# Mutations in a minibinder against a ChrR-like cupin domain

The target was a ChrR-like cupin domain-containing protein from unclassified Candidatus Rokubacteria.

Target sequence: MIVKETARSTYLDVSQTAWERTRFPGVEVKMLYQDASGRQTSLVRMAPGARLPTHRHVGVEQSYLLEGTLVDEDGACGAGDFVWRRAGSVHEAWSPDGCVVLGIFERPNEFLDG

Starting binder sequence: NEEEFARELLAELERQIEETTNESDRKFYERAYDLAKRAKENGGLGISLRELRRMIMIYFMML

A model of the two together, with the target as the first chain:
Amino acid sequence: MIVKETARSTYLDVSQTAWERTRFPGVEVKMLYQDASGRQTSLVRMAPGARLPTHRHVGVEQSYLLEGTLVDEDGACGAGDFVWRRAGSVHEAWSPDGCVVLGIFERPNEFLDG
Amino acid sequence: NEEEFARELLAELERQIEETTNESDRKFYERAYDLAKRAKENGGLGISLRELRRMIMIYFMML
């Protein structure tokens, strides 16, 4: 929820911002920032066992783990740590114990054919 | 400011329609483009352009 908006800045009360369901079971989002070019900053919450299907990172994606663990084919990132994905990279991601992530996206992600 | 946002959103949606290889994603972008164009022409009936862009971004939320 926007608390204050000036010519320079927008101030958010994140605790008063609702989690919104995504189309992926157990995955919810709080959008903090967006622009017309497709950049986004969001909190993402994954329930234990939630999975995200194979997708391509169209732009660089940066993730700071606030809670829990985010896992892909290459490894795991836990609370207090950071991972970033190269533009063009492809993976599946999941969270065995659940997680909360601050995600910074240059572009929307993309599903792959087949 | 609203005109600039609308112009940039429509341009980005056109780019996505052209560039995406997944047919289901392309159809989603095509519907979003139609909604954005109609909303711009009719003064935002039913949904704001910012809310539409928000829905698009949530649709593609992955990590």

All structures and outcomes reported here were computed predictions, and no affinity was measured.

(1) The first mutant carried p.Met57Val in binder helix 3, where the methionine lay against target Met31, Gln34, Gly38 and Gln40. Under this mutation, interaction with the target was predicted to be disfavoured, and the starting binder remained the working design. The mutant could not be placed reliably. A β-branched side chain may have suited the helix and this partly polar patch poorly.

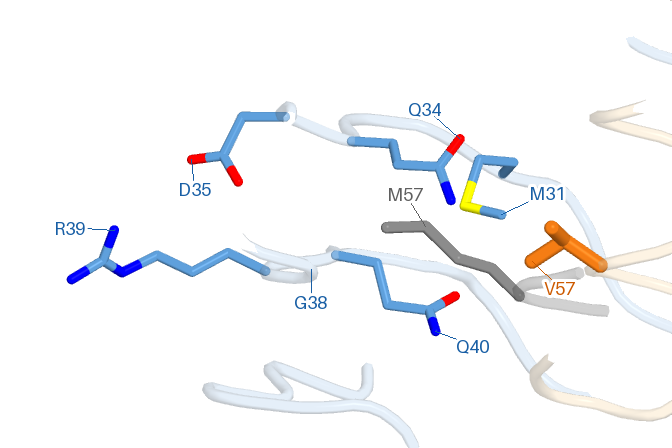
Close-up of p.Met57Val, with the old side chain gray, the new one orange, and target residues including Met31, Gln34 and Gln40 blue. These views use one predicted model apiece and draw its polar contacts as dashes; a bond that most other predictions lack is treated as absent in the text.

(2) Mutation p.Met57Glu put an acid in place of the same methionine, beside target Met31, Gln34 and Gln40. This binder was a weaker predicted hit than the working design and was dropped. No dependable binding mode emerged. None of the methionine's partners was positively charged, so a partly buried carboxylate may have gone uncompensated.

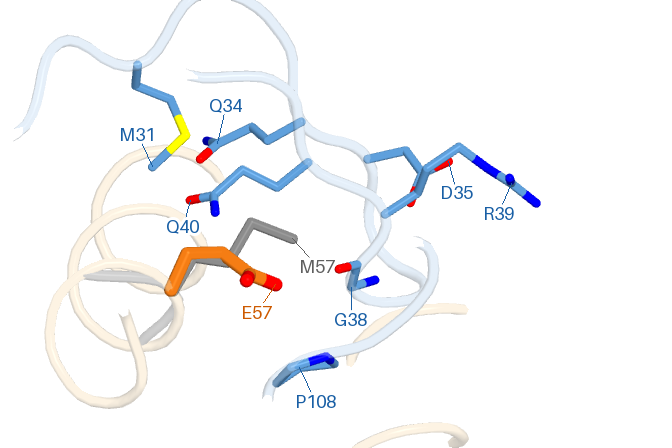
Mutation p.Met57Glu with target Met31, Gln34, Asp35 and Gln40.

(3) Mutation p.Ile58Val shortened a helix 3 side chain that rested on target Thr22 and Val29. With valine in place, the binder matched the working design in the predictions, and isoleucine was retained. Valine reached both target residues, suggesting that the extra carbon added little.

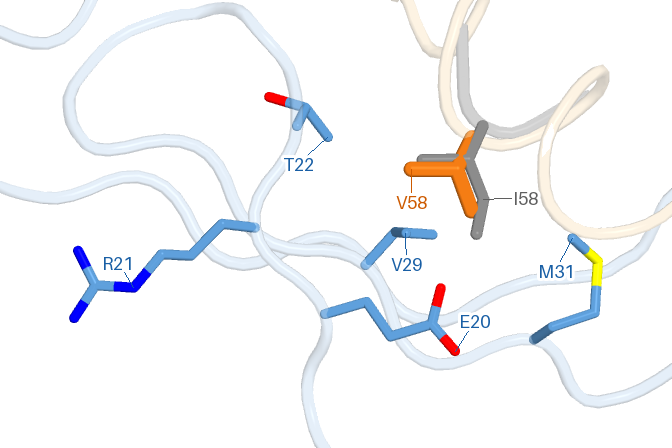
Mutation p.Ile58Val with target Thr22, Val29 and Met31.

(4) Mutation p.Phe60Leu removed a helix 3 ring that contacted target Asn109. The modelled interaction was disfavoured, and the mutation was not kept. The binder's position became uncertain, leaving no contacts to explain why leucine substituted poorly.

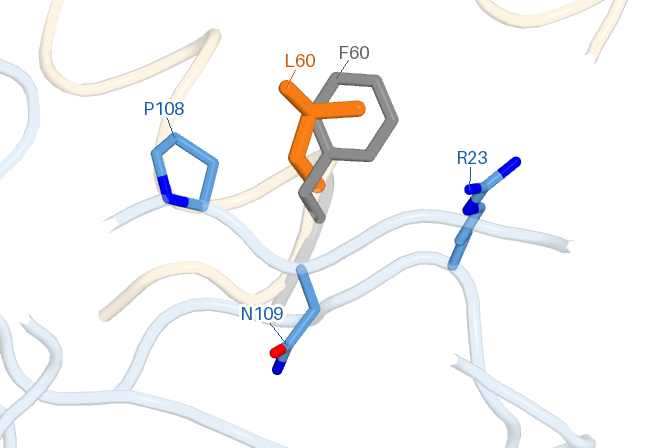
Mutant p.Phe60Leu laid onto the earlier design's pose, with target Arg23, Pro108 and Asn109.

(5) Mutation p.Leu63Phe altered the binder's last residue, which sat among target Val44, Leu52, Leu70, Val101 and Phe105 while its backbone hydrogen-bonded to target His55 and His91. The mutant was a weaker predicted hit than the working design and was discarded. It had no reliable placement, possibly because the rigid ring fitted this hydrophobic pocket less readily than leucine.

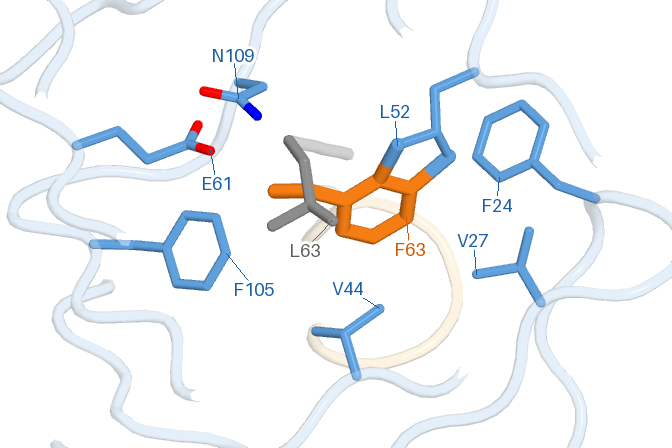
Mutation p.Leu63Phe with target Val44, Leu52 and Phe105.

(6) Mutation p.Phe60Met exchanged the ring next to target Asn109 for a flexible thioether. With methionine in place, the binder was predicted to underperform the working design by a wide margin, so phenylalanine stayed. No trustworthy complex was obtained. Hydrophobic character alone appeared insufficient at this position.

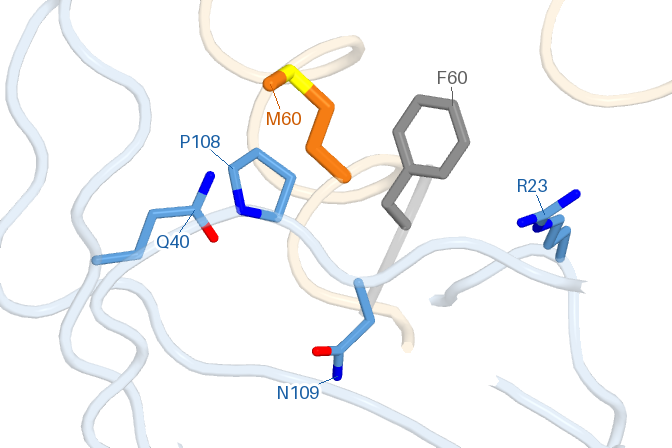
Mutation p.Phe60Met with target Arg23, Pro108 and Asn109.

(7) This mutant combined p.Glu8Arg, p.Phe60Asn and p.Met61Asp. Binder Glu8, in helix 1, grazed target Ala36; binder Phe60 touched target Asn109; and binder Met61, in the C-terminal tail, lay against target Thr22, Val29, Val44 and Phe105. Interaction was predicted to be strongly disfavoured, and none was kept. The new contacts could not be assigned. Placing aspartate in a largely nonpolar site was a plausible cost, although the mutations were not tested separately.

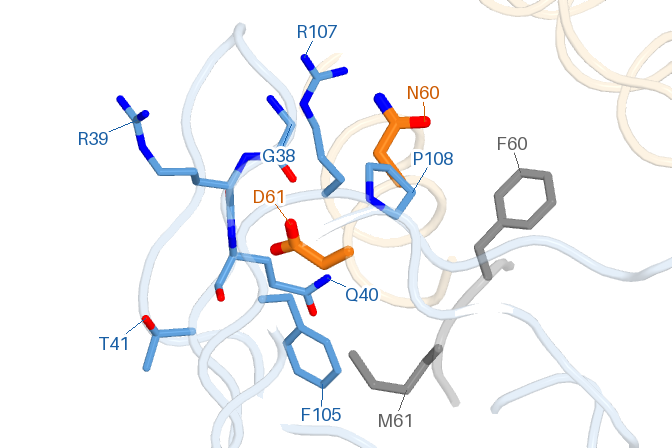
Mutations p.Met61Asp and p.Phe60Asn laid onto the earlier design's pose, with target Gln40, Phe105, Arg107 and Pro108.

(8) Mutation p.Met57Asn introduced a short, neutral amide where methionine touched target Met31, Gln34, Gly38 and Gln40. This binder was a far stronger predicted hit and became the working design. Asparagine kept the packing against target Met31 and Gln40 and formed a hydrogen bond to target Gln34. One helical turn away, binder Arg53 gained a hydrogen bond to the backbone of target Ala36 and contact with target Gly38. The amide probably suited this patch because it offered the hydrogen bonding that valine lacked without the charge of glutamate.

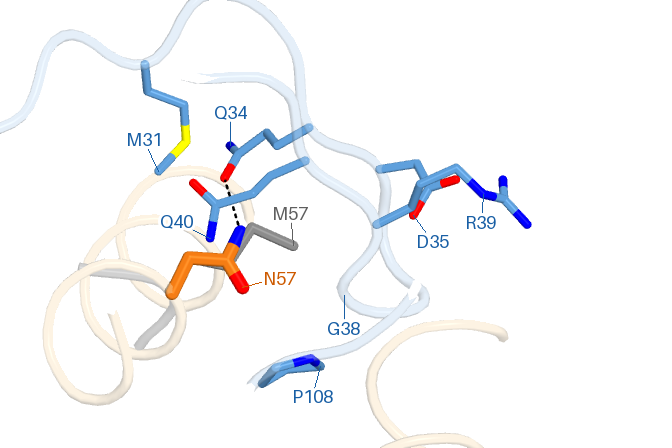
Mutation p.Met57Asn with target Met31, Gln34, Gly38 and Gln40.

(9) Mutation p.Glu12Ala trimmed a helix 1 glutamate that leaned on target Ser37. With alanine in place, the binder outperformed the working design in the predictions, and the mutation was carried forward. Alanine still touched target Ser37, and binder Glu19 gained a salt bridge to target Arg107. Removing one acid may have left that arginine freer to pair with another further along the helix.

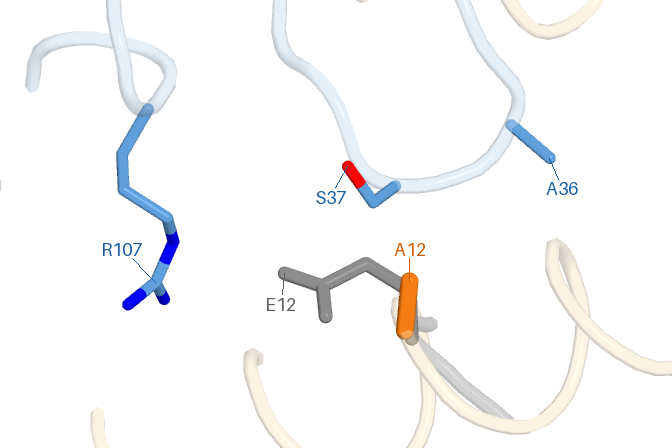
Mutation p.Glu12Ala with target Ala36, Ser37 and Arg107.

(10) Mutation p.Arg54His replaced a helix 3 arginine that formed a salt bridge with target Glu20, touched target Met31 and hydrogen-bonded through its backbone to target Gln34. The predicted interaction was essentially unaffected, and arginine stayed. Histidine hydrogen-bonded to target Glu20 and Gln34 and still touched target Met31, although binder Arg50, Arg53 and Asn57 each lost some contact nearby. The gains and losses apparently balanced.

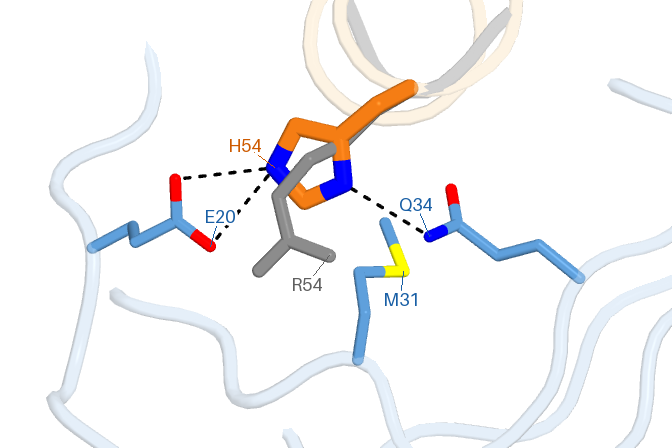
Mutation p.Arg54His with target Glu20, Met31 and Gln34.

(11) This mutant combined p.Asn22Gln, p.Phe60Tyr and p.Leu63Glu. Binder Asn22, in the loop after helix 1, engaged target Phe111, Leu112 and Asp113; binder Phe60 now touched target Pro108, Asn109 and Phe111; and binder Leu63 filled the hydrophobic pocket. The mutant was a far weaker predicted hit than the working design and was dropped. The glutamine only skimmed the target, the tyrosine hydrogen-bonded to the backbone of target Phe111, and the glutamate lay outside the pocket, just reaching target Arg23. The cost of burying a charge probably emptied the pocket, but its share of the decline was not isolated.

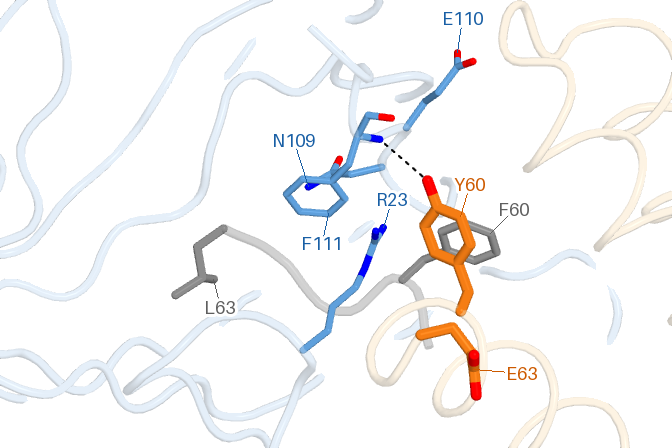
Mutations p.Leu63Glu and p.Phe60Tyr, the old binder laid onto the new pose, with target Arg23, Asn109 and Phe111.

(12) Mutations p.Asn57Val, p.Phe60Met and p.Met62Tyr were made together. Binder Asn57 hydrogen-bonded to target Gln34, binder Phe60 lay near target Asn109, and binder Met62, in the tail, contacted target Phe24, Leu52, Pro53, His55 and Phe111. With these in place, the binder was predicted to fall far short of the working design, which was retained. The binder shifted on the target. Valine made only glancing contacts, the new methionine met target Arg23, and tyrosine lay against target Pro108, Asn109 and Glu110. Helix 1 lost contacts with target Ala36, Ser37 and Arg107. Valine at 57 and methionine at 60 had each fared poorly before, so the tyrosine could not be singled out.

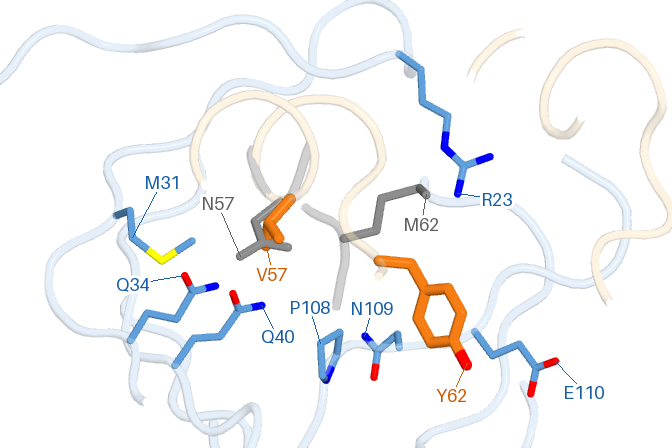
Mutations p.Met62Tyr and p.Asn57Val, the old binder laid onto the new pose, with target Gln34, Gln40, Pro108 and Asn109.

(13) Mutation p.Thr20Val changed a residue in the loop after helix 1 that scarcely reached target Glu110. Under this mutation, the computed interaction was about the same, and threonine was kept. Valine settled against target Glu110, while binder Asn22 lost its hydrogen bonds to target Leu112 and Asp113, perhaps cancelling the gain.

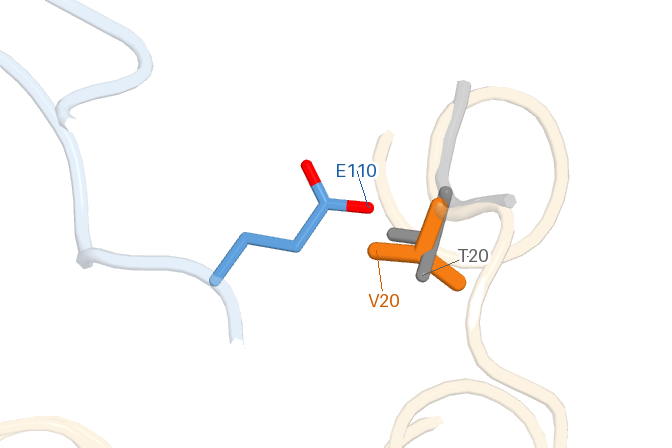
Mutation p.Thr20Val with target Glu110.

(14) Mutation p.Met61Leu replaced the tail methionine that touched target Thr22, Val44 and Phe105. This binder was a comparable predicted hit to the working design and was not adopted. Leucine kept target Val44 and Phe105 as partners and exchanged target Thr22 for Val29. Binder Thr21 gained hydrogen bonds to target Glu110, while binder Asn57 lost packing. The site seemed to accept either nonpolar side chain.

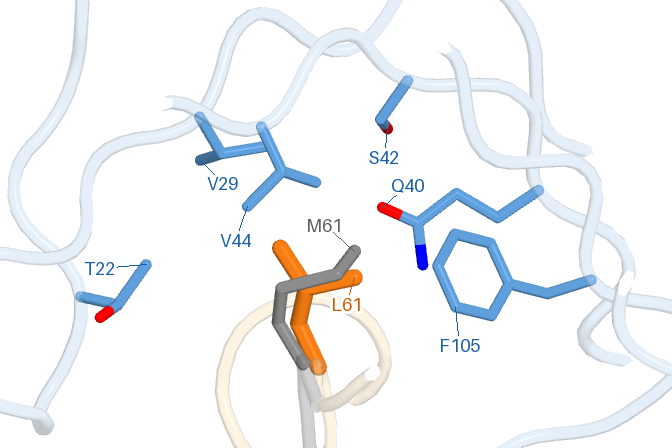
Mutation p.Met61Leu with target Thr22, Val29, Val44 and Phe105.

(15) This mutant combined p.Phe60Ala, p.Met61Leu and p.Met62Gly. Binder Phe60 touched target Pro108, Asn109 and Phe111; binder Met61 touched target Thr22, Val44 and Phe105; and binder Met62 lay among target Phe24, Leu52, Pro53, His55 and Phe111. With these in place, the binder was predicted to outperform the working design, and all three were carried forward. Alanine rested on target Pro108 and formed a backbone-to-backbone hydrogen bond with target Asn109. Leucine contacted target Val29, Val44 and Phe105, and glycine made little contact. Binder Thr21 gained hydrogen bonds to target Glu110, and binder Asp25 traded its hydrogen bond to target Phe111 for a salt bridge with target Arg23. Because p.Met61Leu alone had been neutral, the gain probably required one or both smaller residues, which may have let the backbone settle against the target loop.

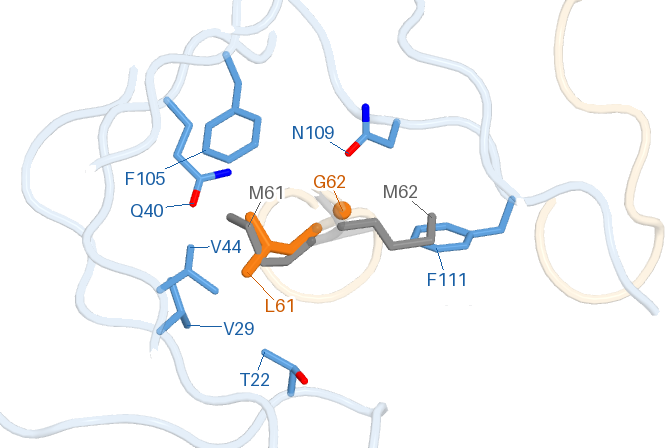
Mutations p.Met61Leu and p.Met62Gly with target Val29, Val44, Phe105 and Asn109.

(16) Mutation p.Leu63Tyr replaced the leucine enclosed by target Val44, Leu52, Leu70, Val101 and Phe105, whose backbone now hydrogen-bonded to target His55, Arg85 and His91. The modelled interaction was strongly disfavoured, and leucine stayed. Tyrosine kept the pocket contacts and added a hydrogen bond to the backbone of target Gly103, but lost the bond to target Arg85. These contacts did not explain so large a decline; crowding by the ring was one possibility.

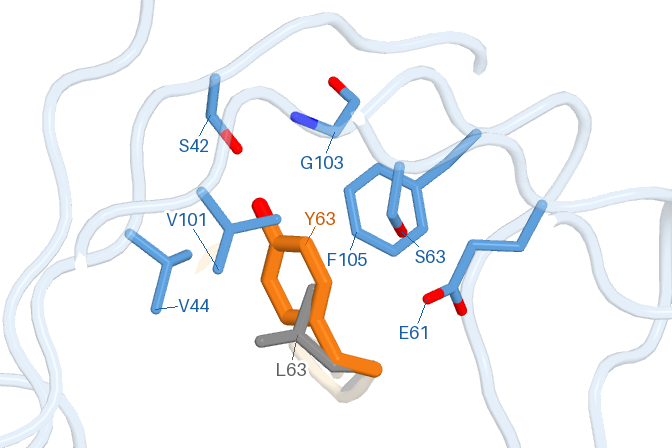
Mutation p.Leu63Tyr with target Val44, Val101, Gly103 and Phe105.

(17) Mutations p.Leu9Gly, p.Tyr59Phe and p.Leu63Phe were made together. Binder Leu9, in helix 1, brushed target Ala36; binder Tyr59, in helix 3, touched and hydrogen-bonded to target Arg23; and binder Leu63 occupied the pocket. The mutant was a far weaker predicted hit than the working design and was discarded. Glycine still grazed target Ala36, and binder Phe59 lost the side-chain hydrogen bond to target Arg23. Binder Phe63 additionally reached target Met46 and Glu61, and its backbone bonded to target His57 instead of Arg85. The result agreed with the earlier aromatic substitutions at 63, although the missing hydroxyl or a helix loosened by glycine could also have contributed.

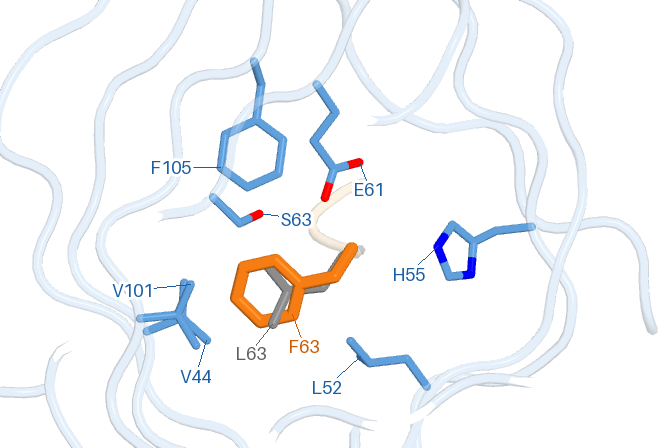
Mutation p.Leu63Phe with target Val44, Leu52, Glu61 and Phe105.

The best design overall was mutant 15, which carried p.Glu12Ala, p.Met57Asn, p.Phe60Ala, p.Met61Leu and p.Met62Gly. It was predicted to be far better than the starting binder, and its interface was modelled with confidence.

Final binder sequence: NEEEFARELLAALERQIEETTNESDRKFYERAYDLAKRAKENGGLGISLRELRRMINIYALGL

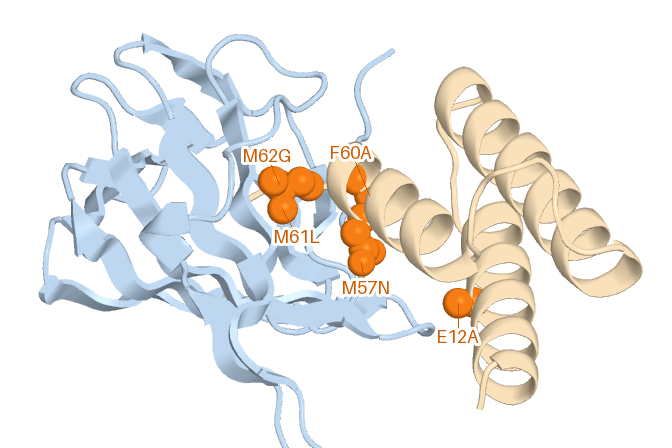
The whole final complex, with the target pale blue, the binder pale orange and side chains that differ from the start as orange spheres.

The predictions favoured an interface carried by binder helix 3 and the tail. Leucine was preferred at 63, with its side chain in the hydrophobic pocket and its backbone bonded to target His55, Arg85 and His91. Medium nonpolar residues suited 61 (leucine or methionine) and 58 (isoleucine or valine). The largest predicted gain came from a small neutral amide at 57, facing target Gln34. Alanine at 60 and glycine at 62 were favoured together alongside leucine at 61, and alanine was preferred to glutamate at 12.

Around this core, binder Glu19, Asp25 and Arg54 paired with target Arg107, Arg23 and Glu20, respectively, and histidine served about as well at 54. Binder Arg53 and Tyr59 added packing and hydrogen bonds but were never varied alone. The predictions argued against aromatic rings at 63, valine or glutamate at 57, and leucine or methionine at 60. Acids at 61 and 63 also appeared unfavourable, though only combined mutants tested them.